Design review of a minibinder against an IscA-like protein

The binder covered a mixed surface of strands, loops and part of a helix on an IscA-like FeS cluster assembly protein from Oscillatoriales. One loop there set acidic residues beside a leucine, a methionine and glycines, while another presented serine, cysteine and histidine.

Target sequence: MIHLTQSATNEVLRQQSRKNDSNLLFRLGVKSGGCCDWVYTFSLEPSATANDGVYQCGSIKIVIDSHSAPYLEGLTLDYSEDLMGGGFRFDNPNAAKTCSCGHSFVRKS

Starting binder: SELDELLEEFIKNYRELMDSEYSLFFSEQSRENFEKVMEEVRKDPELKRILLSLYREMKKEIEENGGEPIFYYLSLRDKFNPYLREYKARQ

Computed backbone of the complex, before any changes:
Amino acid sequence: MIHLTQSATNEVLRQQSRKNDSNLLFRLGVKSGGCCDWVYTFSLEPSATANDGVYQCGSIKIVIDSHSAPYLEGLTLDYSEDLMGGGFRFDNPNAAKTCSCGHSFVRKS
Amino acid sequence: SELDELLEEFIKNYRELMDSEYSLFFSEQSRENFEKVMEEVRKDPELKRILLSLYREMKKEIEENGGEPIFYYLSLRDKFNPYLREYKARQ
């Protein structure tokens, strides 16, 4: 199960509003790369596909493909603002190590 | 100047990332905050020196290790933010 803090939820809502579509799905995923083995990915998309799991998290519909799902189980997505801009923060129980940028990780064995 | 050219290079590239497919890596407020900070950096030699030192290190790391530039820029942002907070607290 994926958890979004209120701060992260509010930011996704602001991003949806910027695109003038409050029904956009919030896709979370992983791909190989980055400074570690895996990097988080996200986008706003109009629809899911057959291989997607769709999850309601508060007011946000989250989409995760079947490949990414085990890498993200139990993830808490947070958001913090900062002087040179803020961003999403990842608290991932599946990560053995997180790189300094916070956007890539090494999976627990 | 050479430092001013390097700073404008950094600013241009950062703006391009905020307008790209990677825009969700940046908060909705990020463009306004970035522009405010860059105006301060232009006026303050200490901030400029530190930011450009981080930028030079980042460019070297990309050259040596490869990878997508976006993740290096996010790391630079996160390294600079604590310094900027400390700098602001002293003002």

All structures and outcomes were computed rather than measured, with each mutation's effect inferred from how the predicted interface scored. Each variant was made from the working design, the best so far, which was initially the starting binder.

The first variant changed S to W at position 75 and R to W at position 77, both in helix 4, and ranked far worse. Binder S75 had hydrogen-bonded to target S100, while binder R77 had lain against target M84 and bonded to the G86 backbone. No reliable pose emerged. The bulky rings may have crowded the interface, but neither was tested alone.

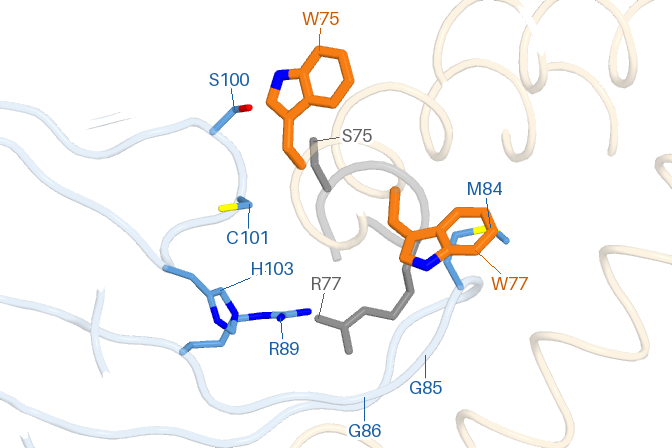
Binder S to W at position 75 and R to W at position 77, with old side chains gray, new ones orange and target residues, including M84, G86 and S100, blue. These views use one predicted model apiece and draw its polar contacts as dashes; the description keeps to bonds found in a majority of the models.

With S to V at loop position 27 and R to E at position 85 in helix 4, computed binding went down sharply. The serine had hydrogen-bonded to target Y79, E81 and G86, and the arginine had formed a salt bridge with target D82. Glutamate could repel that aspartate, though the new complex was too uncertain to show it.

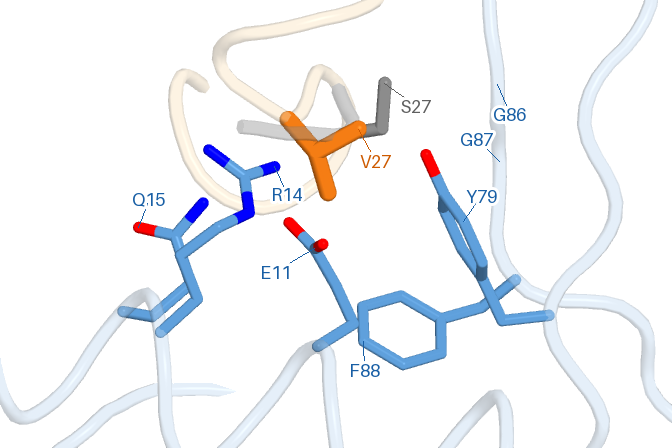
Binder S to V at position 27, near target Y79 and G86.

N to D at position 33 in helix 2, paired with L to V at position 84 in helix 4, was inferior by the score. The asparagine had hydrogen-bonded to target E81 and the D82 backbone, and the leucine had rested on target L83. The binder could not be placed confidently, perhaps because an acid now faced acids or because valine lacked reach.

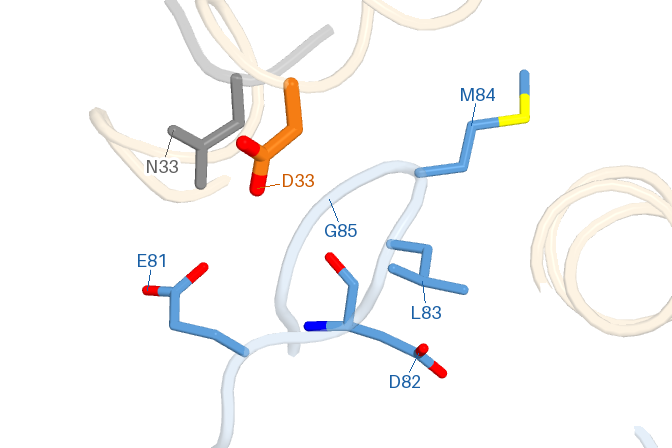
Binder N to D at position 33, beside target E81 and D82.

Changing F to S at loop position 26 and K to R at position 88 in helix 4 ranked worse. The phenylalanine had only grazed target E11, Q15 and G86, as the lysine had target L83. These faint contacts did not explain the decline, and the new pose was unreliable.

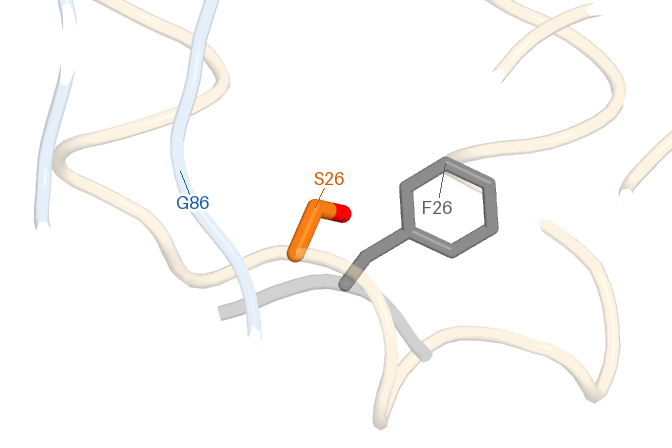
Binder F to S at position 26, with target G86.

L to E at position 3 in helix 1 left computed binding about level. Neither side chain touched the target consistently, although binder V37 lost its contact with target M84. The mutation was not kept.

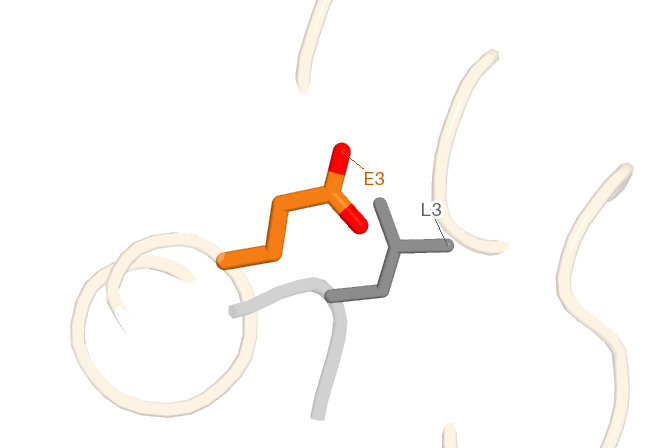
Binder L to E at position 3, with no target residue close enough to draw.

S to A at position 27 ranked about the same and was set aside. Alanine gave up the hydrogen bonds to target Y79 and E81 but still lay against Y79 and kept the backbone bond to target G86. The hydroxyl therefore seemed dispensable, and small size may have mattered more.

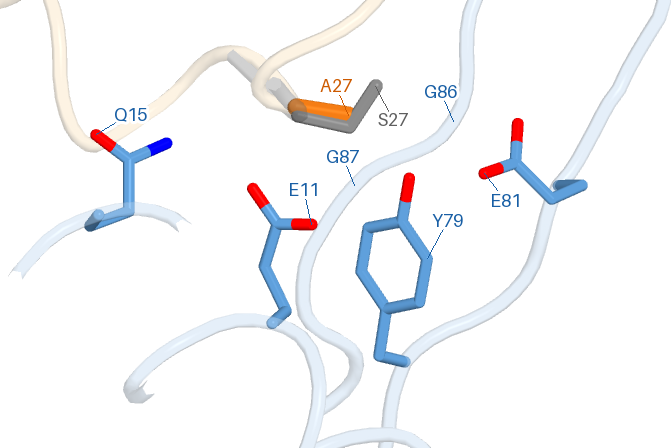
Binder S to A at position 27, among target Y79, E81 and G86.

Computed binding went down with F to N at position 26 and R to V at position 77. Valine probably could not reproduce arginine's contacts with target M84 and G86, but there was no trustworthy pose to inspect. Losing the phenylalanine could also have contributed.

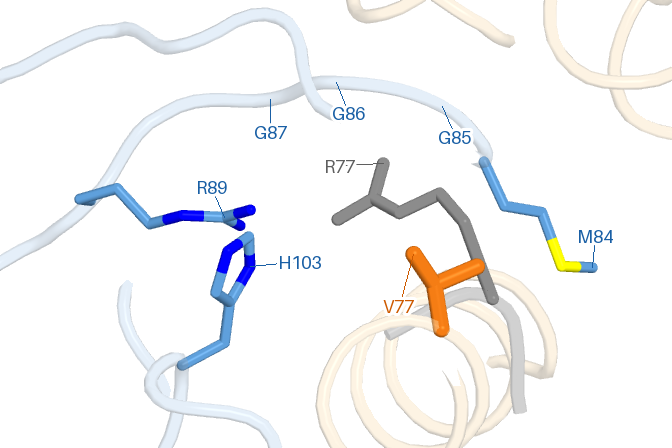
Binder R to V at position 77, near target M84, G86 and R89.

D to Q at position 78 in helix 4 was roughly equal by the score and was not retained. A salt bridge to target R89 gave way to glancing contact with S100 and C101, while binder N81 gained a hydrogen bond to target D82. The bridge appeared replaceable.

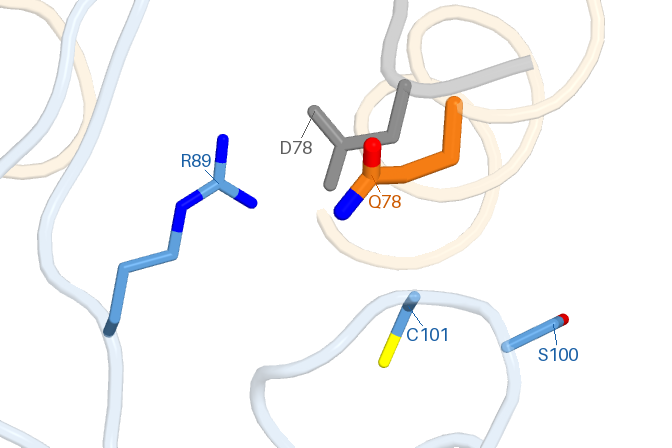
Binder D to Q at position 78, with target R89, S100 and C101.

E to L at loop position 28, together with N to R at position 33, ranked far better and became the working design. Leucine gave up a salt bridge to target R18 and lay along R14, Q15 and R18 of the target helix. Arginine kept the bond to the target's D82 backbone, formed a salt bridge with E81 and reached L83 and G85. A long, positive side chain plausibly suited this partly acidic, partly hydrophobic loop, although the credit could not be divided between the mutations.

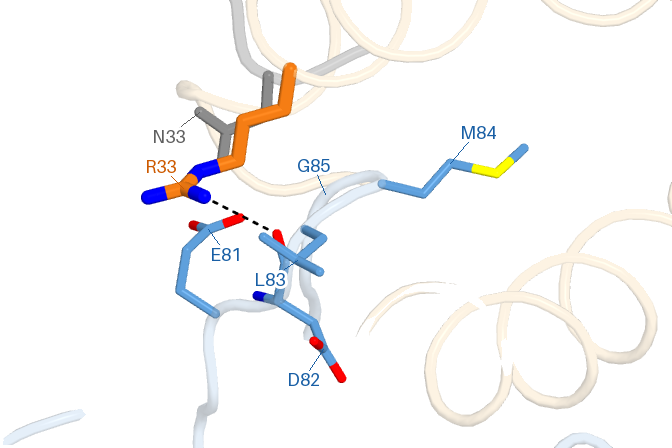
Binder N to R at position 33, beside the target loop from E81 to G85.

Y to W at position 72 in helix 4 made little difference to computed binding. Neither ring engaged the target steadily, and the working design kept tyrosine.

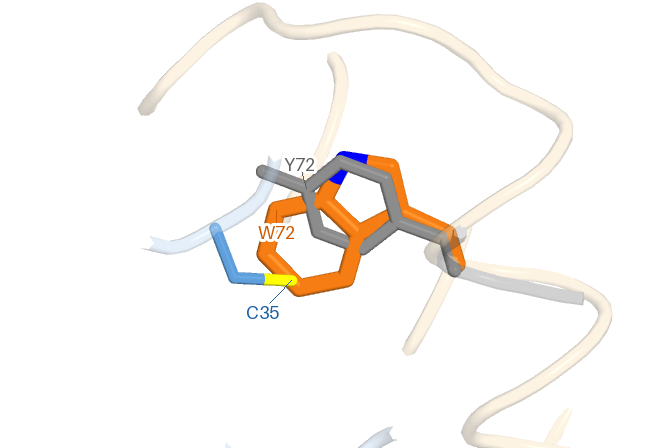
Binder Y to W at position 72, with target C35.

L to D at position 28 and K to L at position 79 in helix 4 proved far inferior by the score. Aspartate restored a salt bridge to target R18 but lost the packing against R14 and Q15 and the backbone bond to E11. Binder S30 also lost its bond to target G86. Aspartate may have been too short, although position 79, which made no lasting target contact, could have acted indirectly.

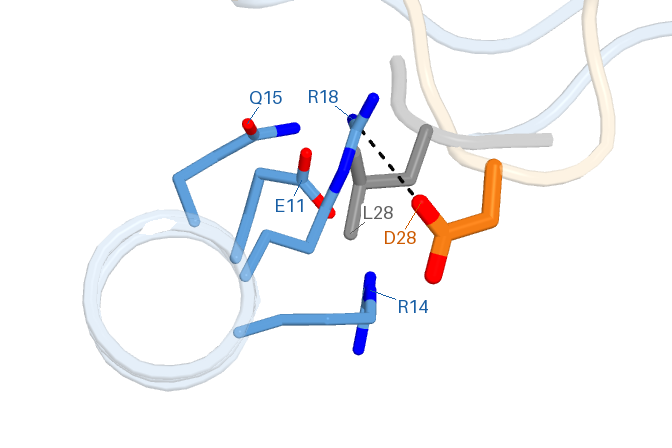
Binder L to D at position 28, near target E11, R14, Q15 and R18.

A helix 4 variant with L to F at position 74 and L to I at position 84 ranked far worse. The leucines had met target H103 and L83, respectively, and the replacements yielded no dependable pose. Since both remained hydrophobic, shape probably mattered at one or both sites.

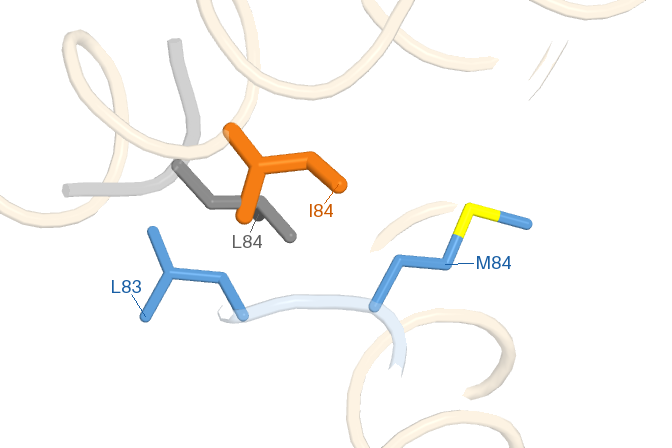
Binder L to I at position 84, beside target L83 and M84.

With D to N at position 78, computed binding went up, and the mutation was carried forward. By then the aspartate no longer bridged to target R89 and only brushed C101. Asparagine hydrogen-bonded to the backbone of target S100 and C101, and binder L74 and S75 gained packing against that loop. An amide can donate hydrogen bonds where a carboxylate cannot. Glutamine's neutral result, albeit in an earlier design, suggested that length also counted.

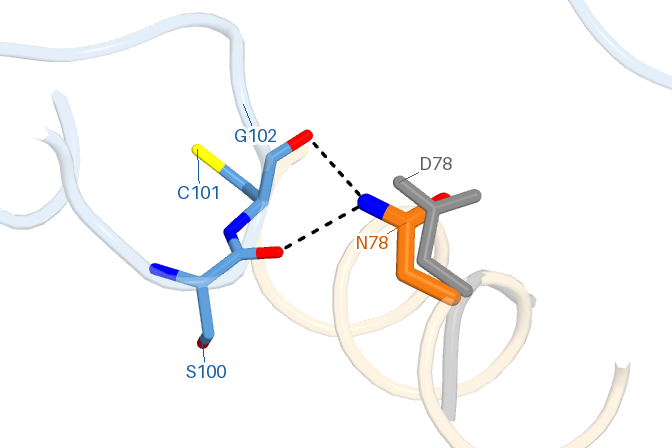
Binder D to N at position 78, with target S100, C101 and G102.

V to A at position 37 in helix 2 and R to Q at position 85 sent computed binding down steeply. Alanine scarcely reached target M84, which valine had pressed against, and binder F10 lost that methionine too. Glutamine still touched target L83 but lacked the salt bridge to D82. Either loss could have outweighed the contacts gained elsewhere.

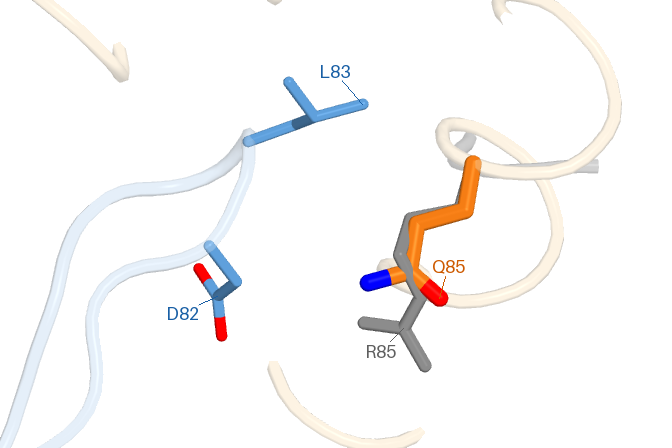
Binder R to Q at position 85, near target D82 and L83.

L to E at position 28, combined with F to Y at position 71 in helix 4, was superior by the score, and both were kept. Glutamate now formed a salt bridge with target R14, rather than its original partner R18, and its backbone bonded to target Y79. Tyrosine met the same target residues as phenylalanine: G34, V39, C101 and H103. Binder R33 also gained packing against target L83 and M84, so a wider adjustment may have helped.

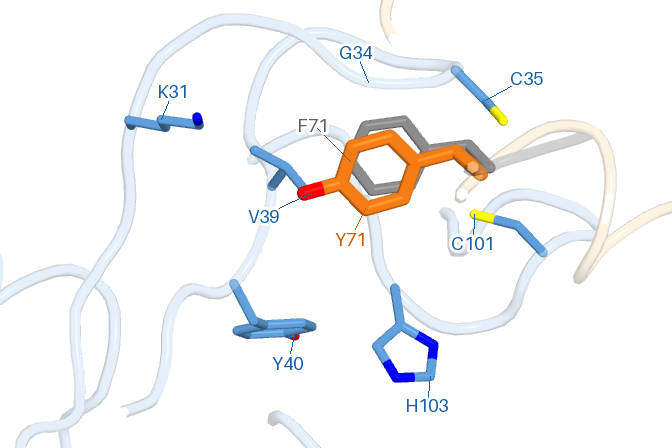
Binder F to Y at position 71, among target G34, V39, C101 and H103.

F to Y at loop position 25 and E to R at position 28 ranked better and became the working design. Tyrosine preserved the ring's contacts with target F42 and H103. Arginine kept the backbone bond to target Y79 and still lay against R14, despite exchanging a salt bridge for like charges. The contacts left the gain unexplained, but suggested that charge pairing here was unnecessary.

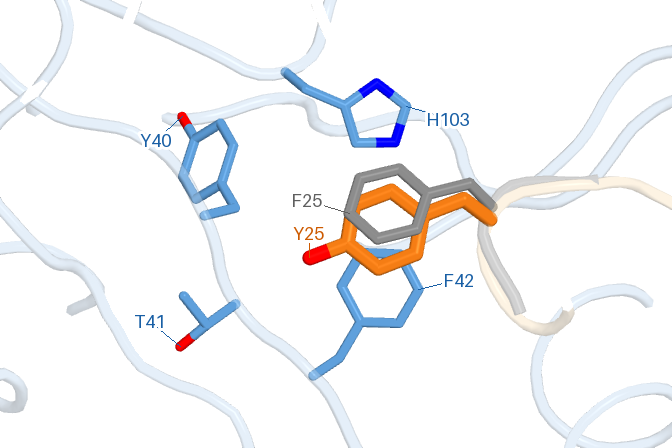
Binder F to Y at position 25, beside target F42 and H103.

R to H at position 77 was inferior by the score. Histidine stayed against target M84 and removed the like-charge approach to R89, but lost the hydrogen bond to the G86 backbone. Binder F10 and M38 also lost contact with target M84. Arginine's reach apparently outweighed any repulsion.

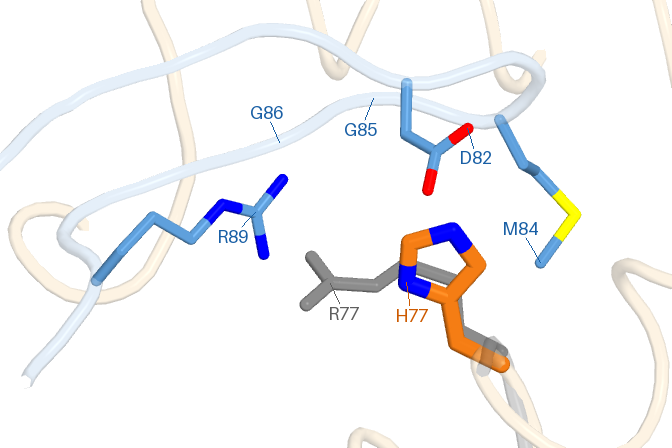
Binder R to H at position 77, near target M84, G86 and R89.

The best design ranked far better than the start and had a confidently predicted interface. It carried F to Y at position 25, E to R at position 28, N to R at position 33, F to Y at position 71 and D to N at position 78.

Final binder: SELDELLEEFIKNYRELMDSEYSLYFSRQSRERFEKVMEEVRKDPELKRILLSLYREMKKEIEENGGEPIYYYLSLRNKFNPYLREYKARQ

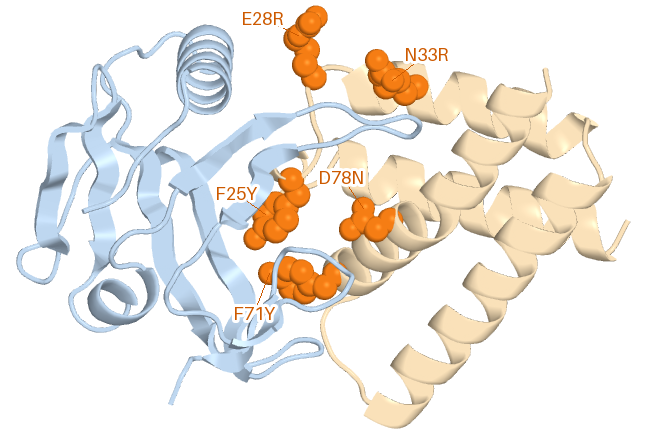
The final complex, with the target pale blue, the binder pale orange and side chains that differ from the start as orange spheres.

Overall, the predictions favored a hydrophobic cradle for target M84, built from binder F10, Y14, F34, V37, M38, F80 and L84. Around it they favored binder arginines at positions 33 and 85, paired with target E81 and D82, and at position 77, reaching the target's G86 backbone. Asparagine at binder position 78, bonded to the backbone of target S100 and C101, was the only improvement isolated by a single mutation. The preferred binder also held aromatic rings at positions 25 and 71 against target H103, a small residue at 27, and a side chain at 28 long enough to lie along target R14, whatever its charge.

The predictions disfavored histidine at binder position 77. On the weaker evidence of paired mutations, they also argued against aspartate at 28 or 33, extra bulk at 27, 74 or 75, alanine at 37, beta-branched residues at 84, and giving up binder F26 or R85.